Client: A glutamine on one of the target's strands meets several residues of my starting design, an 89-residue minibinder. The target is large ribosomal subunit protein bL21, from bacteria.

Target sequence: MYAIIKTGGKQYRVAEGDVITIEKLEAAAEESVTFDEVLTVVNDGDVKVGAPLVDGAKVTGKVLEHGKAKKILVFKYKAKSNYRRRQGHRQPFTKVRIESIQA

Starting design: HDSPAQVRRALRRALLGVDLQAPISIDALETSDNPFAPRKIRRIRRKRRRYKRQLRRAFRAGASARQLKRLASRYMIRFIDIAFDPTDQ

Predicted structure:
């Protein structure tokens, strides 16, 4: 059984017990979170496809940790300014263990 | 209570089970402005055309609503598999 969820503008294929690295959430480590954008649920060949979301589907997870990714060079071309020298950026992330998929 | 004809019309309009306008993530640390490579989009579109042909063929052959739904489920799983295939980036 697996689901397609959308969070932080990205899509993830998740099954119970999976650990995923996603765009940072505000929840603290060890807190439960609910993903409310479920696009599809697949269970043993039975498919529920959202229009656009699957009604009554619920995916819950537990926050394991937060962190920051490696540097990302950000380039902006605006107002004739040169941003090439500006900064490294480390993308904040959250690790979540998927606890349940209910559909 | 839905007839095979009503079911077929709904299944032809069904979403792909993924959002073609949003990136998938193998690693949330990667940023992409392009949700899918053009080759992957073409592959999904080809498979969707085949799906529509097979749905029509089954309907014309007298398939029940249940049989049409099973056909659609097999194709929806295939669309997801194509979308999340890392080798077809």
């Amino acid at each position: 059984m697996y689901a397609i969820i959308k969070t932080g503008g990205k899509q993830y294929r998740v099954a119970e017990g999976d650990v995923i690295t996603i765009e940072k959430l505000e929840a603290a480590a060890e807190e439960s979170v609910t993903f409310d954008e479920v696009l599809t649920v697949v269970n043993d060949g039975d498919v529920k496809v959202g229009a656009p979301l699957v009604d009554g589907a619920k995916v819950t997870g537990k926050v394991l940790e937060h962190g920051k990714a490696k540097k990302i060079l950000v380039f902006k071309y605006k107002a004739k300014s040169n941003y090439r020298r500006r900064q490294g950026h480390r993308q904040p992330f959250t690790k979540v263990r998927i606890e349940s998929i209910q559909a | 209570h839905d007839s095979p004809a009503q079911v077929r019309r709904a299944l032809r309009r069904a979403l792909l089970g993924v959002d073609l306008q949003a990136p998938i993530s193998i690693d949330a640390l990667e940023t992409s402005d392009n949700p899918f490579a053009p080759r992957k989009i073409r592959r999904i579109r080809r498979k969707r055309r085949r799906y529509k042909r097979q749905l029509r063929r089954a309907f014309r052959a007298g398939a029940s609503a249940r049989q049409l739904k099973r056909l659609a489920s097999r194709y929806m799983i295939r669309f997801i598999d194509i979308a999340f295939d890392p080798t077809d980036q």

Consultant: That is Q11, which hydrogen-bonds with the backbone of binder helix 1. Helix 3 lays M76, I77, I80 and F84 across a largely nonpolar target surface that includes Y2, I4, V42, V47 and V49. Every structure and every shift in binding here is predicted, not measured.

Client: Say whether A28I+M76V+F84Q hurts or helps binding to the target.

Consultant: It hurts badly in the prediction. Originally, binder A28 rests against target I22, M76 against V47 and V49, and F84 against I4, Q11, Y12 and R13. The variant has no reliable pose. Shortening the methionine and replacing the aromatic ring with an amide plausibly removes nonpolar contact, though no single change can be blamed.

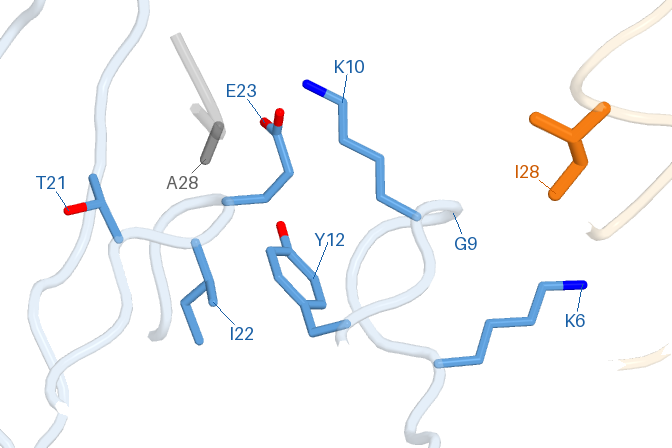
A28I is overlaid on the earlier pose near target Y12 and I22, with the old side chain gray, the new one orange and target residues blue. In every panel, a dashed line is a polar contact in that particular model; the description keeps to bonds found in a majority of the models.

Client: Can L29R+F84L out-bind the running best?

Consultant: No, it is predicted to fall far short, with no dependable placement. Arginine puts a charge where binder L29 meets target A69 and F93, and leucine probably covers less of the target strands than the F84 ring. Either could account for the loss.

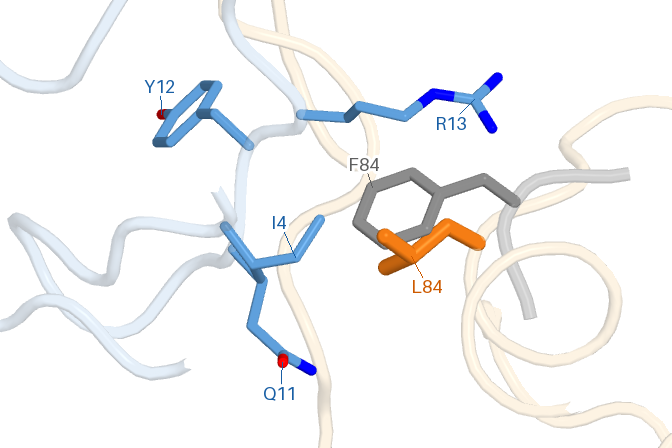
F84L is overlaid on the earlier pose beside target I4, Q11, Y12 and R13.

Client: Does binding get worse or better with E30A+I80S?

Consultant: Much worse, the prediction says, and the pose becomes uncertain. Binder E30 has no lasting contact, whereas I80 sits against target Y2 and I4. A small, polar serine in that nonpolar spot is the likelier cause.

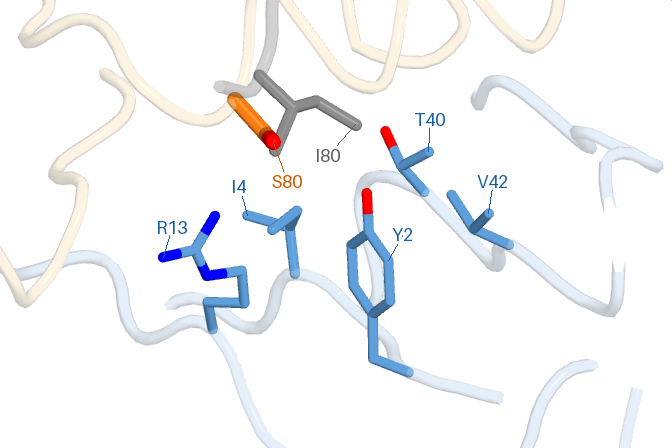
I80S is overlaid on the earlier pose near target Y2 and I4.

Client: Does I24P+I77A+I80E enhance binding?

Consultant: No, it sharply reduces predicted binding, and no clear pose emerges. Alanine would give up much of binder I77's contact with target V42, G45 and V47, while glutamate brings a charge toward Y2 and I4. Binder I24 only grazes target Q11, but proline could distort its helix.

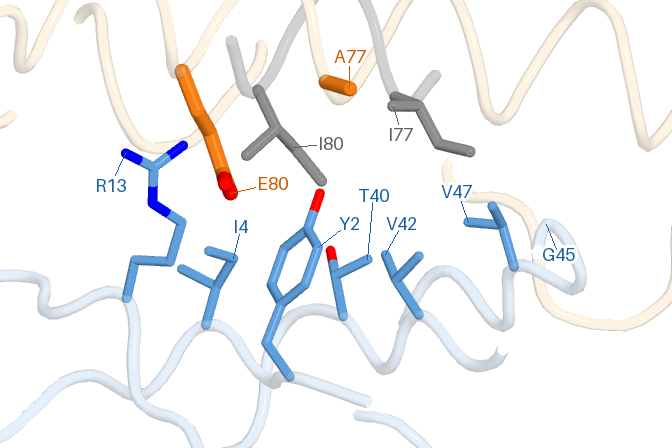
I80E and I77A are overlaid on the earlier pose by target Y2, I4, V42 and V47.

Client: Does D19R+I24M+L29D hurt or help?

Consultant: It hurts predicted binding. Binder D19 forms a salt bridge with target K6, which arginine would repel, and aspartate seems ill suited to L29's nonpolar partners. Without a trustworthy pose, the methionine's part is unknown.

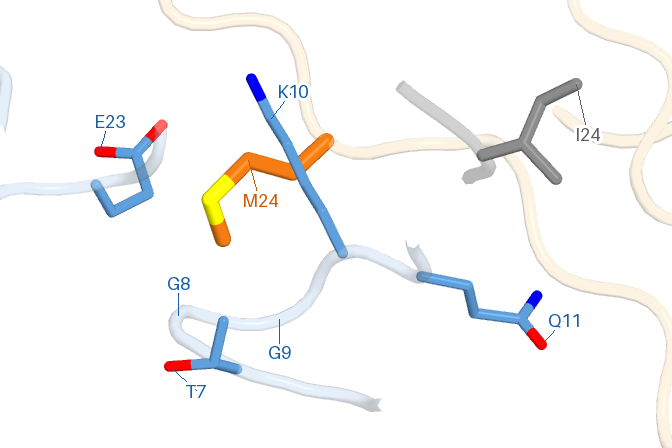
I24M is overlaid on the earlier pose near target K10 and Q11.

Client: Can S25E+F36Y+I80Y out-bind the running best?

Consultant: No, its computed binding falls far short, and its placement is unresolved. Binder S25 shares a backbone hydrogen bond with target Q11 and touches Y12, while F36 just brushes Q11. Glutamate may disturb the serine's fit, or tyrosine may be too bulky where I80 meets target Y2 and I4.

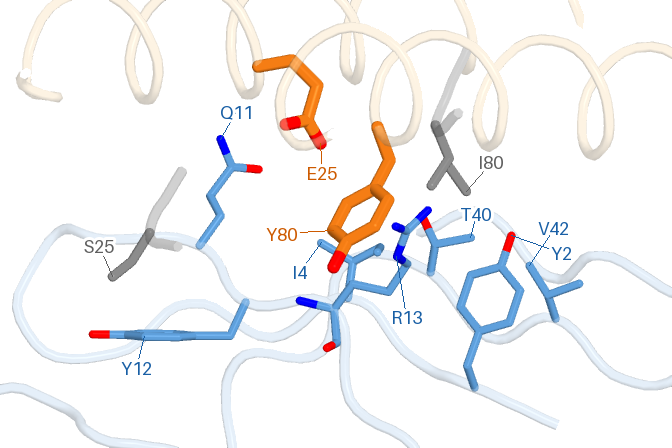
I80Y and S25E are overlaid on the earlier pose beside target Y2, I4, Q11 and Y12.

Client: Is binding worse or better with L16R+D27E+T87D?

Consultant: Better, by prediction, so this replaces the starting design as the running best. None of these positions holds a steady contact before or after, so their contacts don't explain the gain. The binder does shift, leaving its A28 against target Q11.

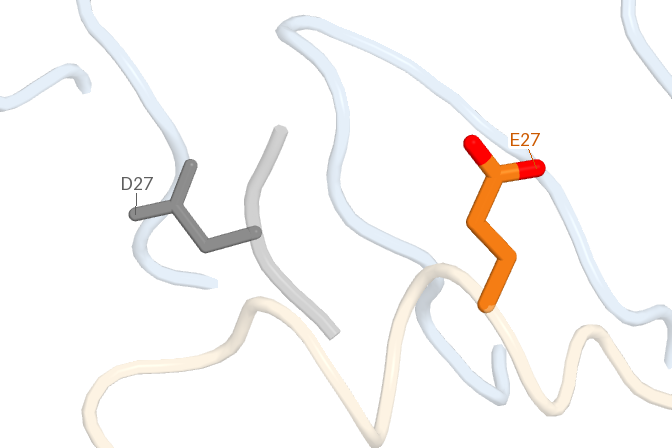
D27E is shown with the old binder overlaid on the new pose and no target residue close enough to draw.

Client: Does A28G+L29Y+D33I enhance binding?

Consultant: No, it greatly reduces modelled binding. The pose moves, binder A28's contact with target Q11 disappears, and so do the light touches of L29 on Q11 and D33 on target K71. The replacements make no lasting contacts, and glycine may also loosen helix 1.

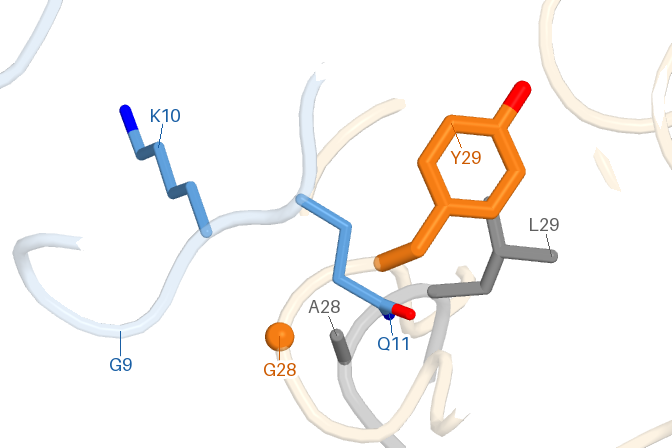
A28G and L29Y are shown near target G9, K10 and Q11.

Client: Say whether S73N+R74K+P86D hurts or helps.

Consultant: It helps in the prediction, and all three changes carry forward. Binder N73 keeps serine's contact with target V47 and adds a hydrogen bond to the backbone of G45, while positions 74 and 86 stay unengaged. The longer amide may contribute, but this variant doesn't isolate it.

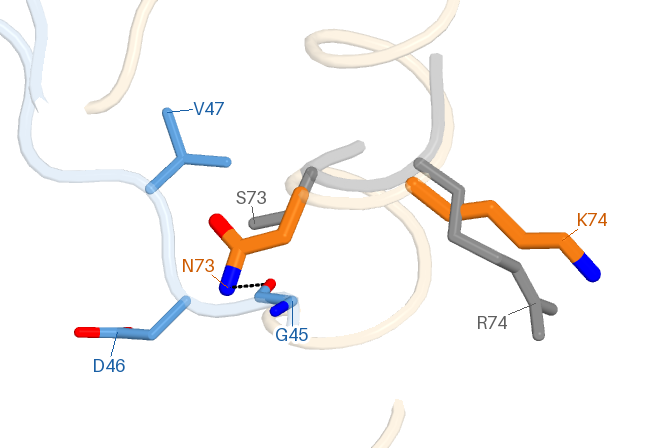
S73N and R74K are shown with target G45, D46 and V47.

Client: Can S25I+F36Y out-bind the running best?

Consultant: Yes, by a wide predicted margin, and it becomes the running best. Neither new side chain holds the target, and binder S25's backbone hydrogen bond to target Q11 is lost. The pose shifts, however: binder L20 settles onto target V49 and A51, and binder Q21 hydrogen-bonds to target T40, replacing a bond from the backbone of binder P23. The gain plausibly comes from this reseating of helix 1, whichever change drives it.

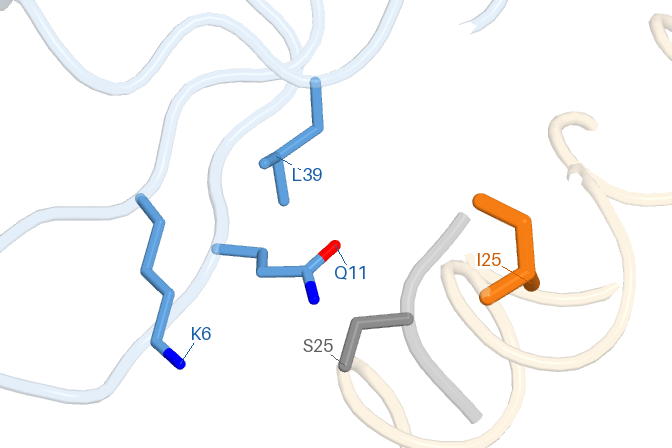
S25I is shown with target K6, Q11 and L39.

Client: Does binding get worse or better with R45K+A61N+R70K?

Consultant: Most likely neither, as the prediction is about level. These positions make no steady contact in either form, and both lysines preserve the charge. The running best stays.

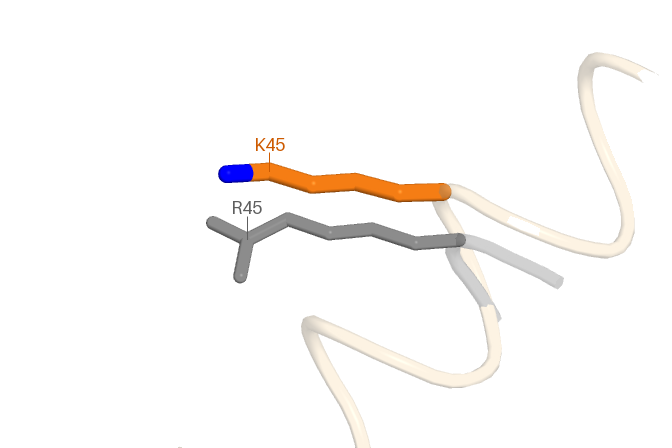
R45K is shown with no target residue close enough to draw.

Client: Does I25S+F59K+Y75H enhance binding?

Consultant: No, predicted binding drops steeply, and no pose is convincing. None of the replaced residues grips the target, so direct contacts don't explain it. Restoring serine might undo the seating of helix 1, or replacing binder F59 and Y75 might unsettle the fold.

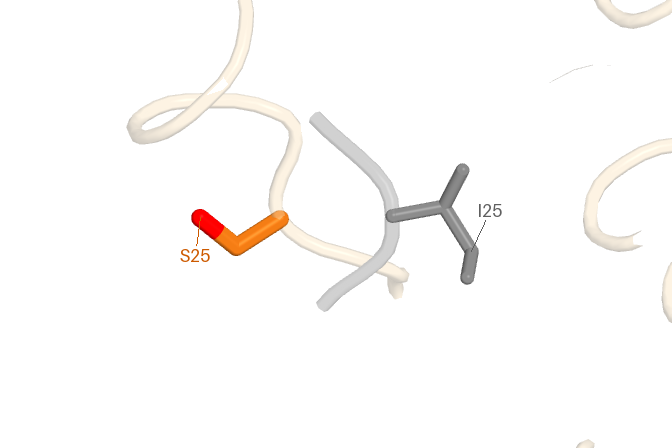
I25S is overlaid on the earlier pose, with no target residue close enough to draw.

Client: Does R9K+I41L+N73S hurt or help?

Consultant: Neither, by prediction, so the running best stands. Binder positions 9 and 41 remain unengaged. N73 by now hydrogen-bonds to the backbone of target G45 and V47 and leans on D46 and V47, whereas serine only skims G45 and V47. The tie suggests those bonds matter less than they appear to, and cautions against crediting N73 for the earlier gain.

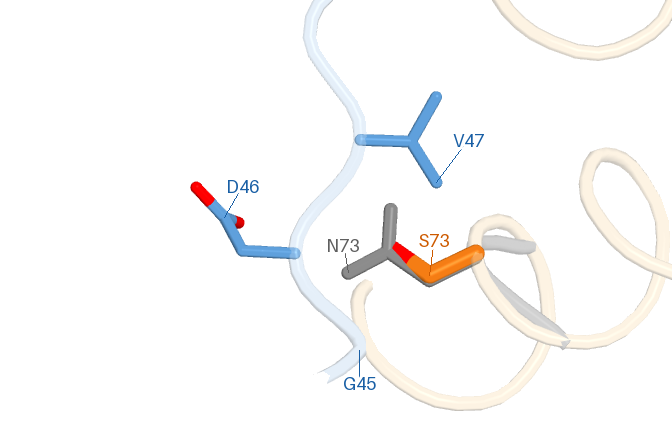
N73S is shown beside target G45, D46 and V47.

Client: Can L20M+I24E out-bind the running best?

Consultant: No, it is expected to fall short. Binder M20 still meets target V49 and A51. E24 keeps isoleucine's contact with target L39 but trades the backbone hydrogen bond to Q11 for a bond to T40. That trade, or a charge beside a leucine, may be the cost, although methionine could share the blame.

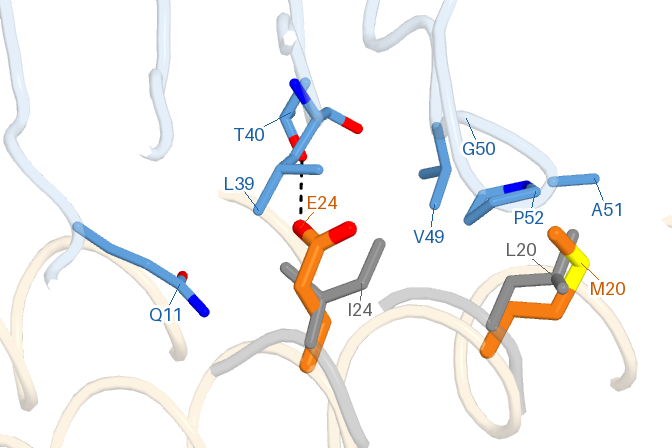
I24E and L20M are shown among target Q11, L39, T40, V49 and A51.

Client: Is binding worse or better with P35N+I80L?

Consultant: Far worse, as computed. Binder L80 still meets target Y2 and I4, and N35 grazes target Y77. Elsewhere, binder I24 loses its bond to Q11, D81 its salt bridge with target R13, and F84 its contact with Y12. Leucine's different branching may disturb the fit, or losing proline may slacken the binder's loop.

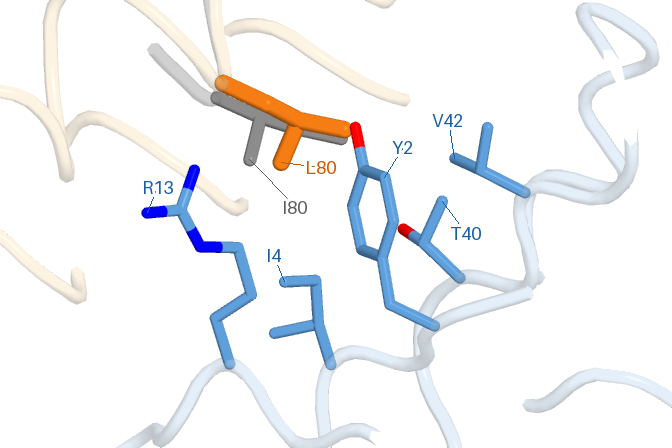
I80L is shown beside target Y2, I4 and R13.

Client: Does I24E+E27L+M76L enhance binding?

Consultant: No, it cuts predicted binding severely. Binder position 24 loses target L39 and its bond to Q11, L27 cannot keep the salt bridge that E27 now makes with target K6, and L76 reaches V47 but not V49. Binder L20 and Q21 also let go of V49, A51 and T40, suggesting that helix 1 loosens.

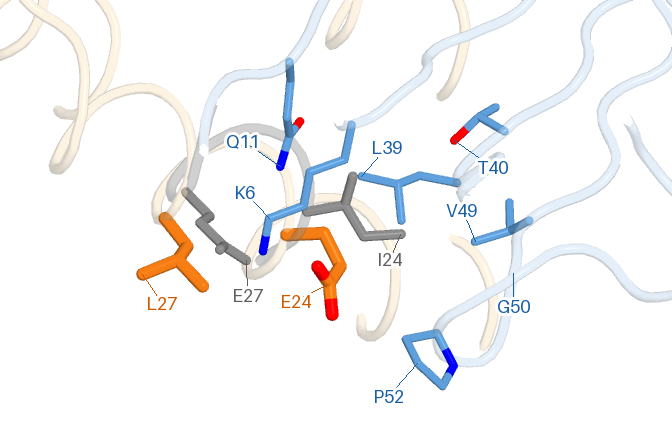
I24E and E27L are shown with target K6, Q11, L39 and T40.

Client: Which design comes out best overall?

Consultant: The one carrying L16R+S25I+D27E+F36Y+S73N+R74K+P86D+T87D. It is predicted to bind far better than the start, with a confidently modelled interface.

Final design: HDSPAQVRRALRRALRGVDLQAPIIIEALETSDNPYAPRKIRRIRRKRRRYKRQLRRAFRAGASARQLKRLANKYMIRFIDIAFDDDDQ

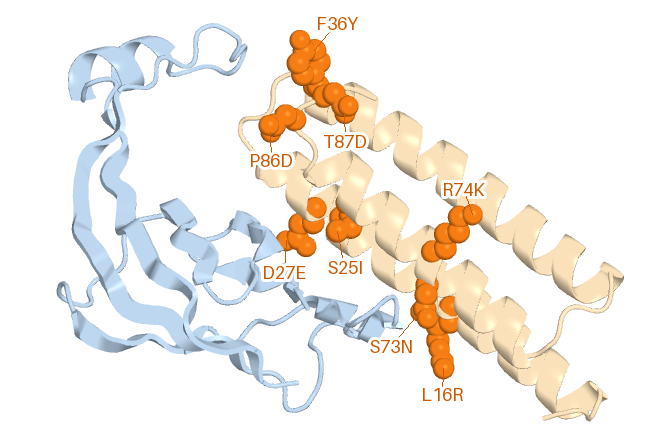
The final complex shows the target in pale blue and the binder in pale orange, with side chains that differ from the start as orange spheres.

Client: What does this target want from a binder?

Consultant: The predictions favor a closely fitted nonpolar face on binder helix 3: M76 on target V47 and V49, I77 on V42, G45 and V47, I80 on Y2 and I4, and the F84 ring across I4 and Q11 to R13. On binder helix 1, they favor aliphatic L20 on target V49 and A51, the Q21 amide bonded to T40, I24 on L39 with its backbone bonded to Q11, and small A28 against Q11.

Complementary charges surround these contacts, pairing binder E27, D33, K69 and D81 with target K6, K10, D46 and R13, respectively. Binder position 73 appears to accept asparagine or serine, and I25 and Y36 are worth keeping together despite making no steady contact.

The predictions disfavor variants that shrink the nonpolar face, put charge at binder position 24 or 80, or remove a salt bridge. Even leucine at 76, 80 or 84 appears only in losing variants. Because the changes come in groups, each warning about a single position remains an inference.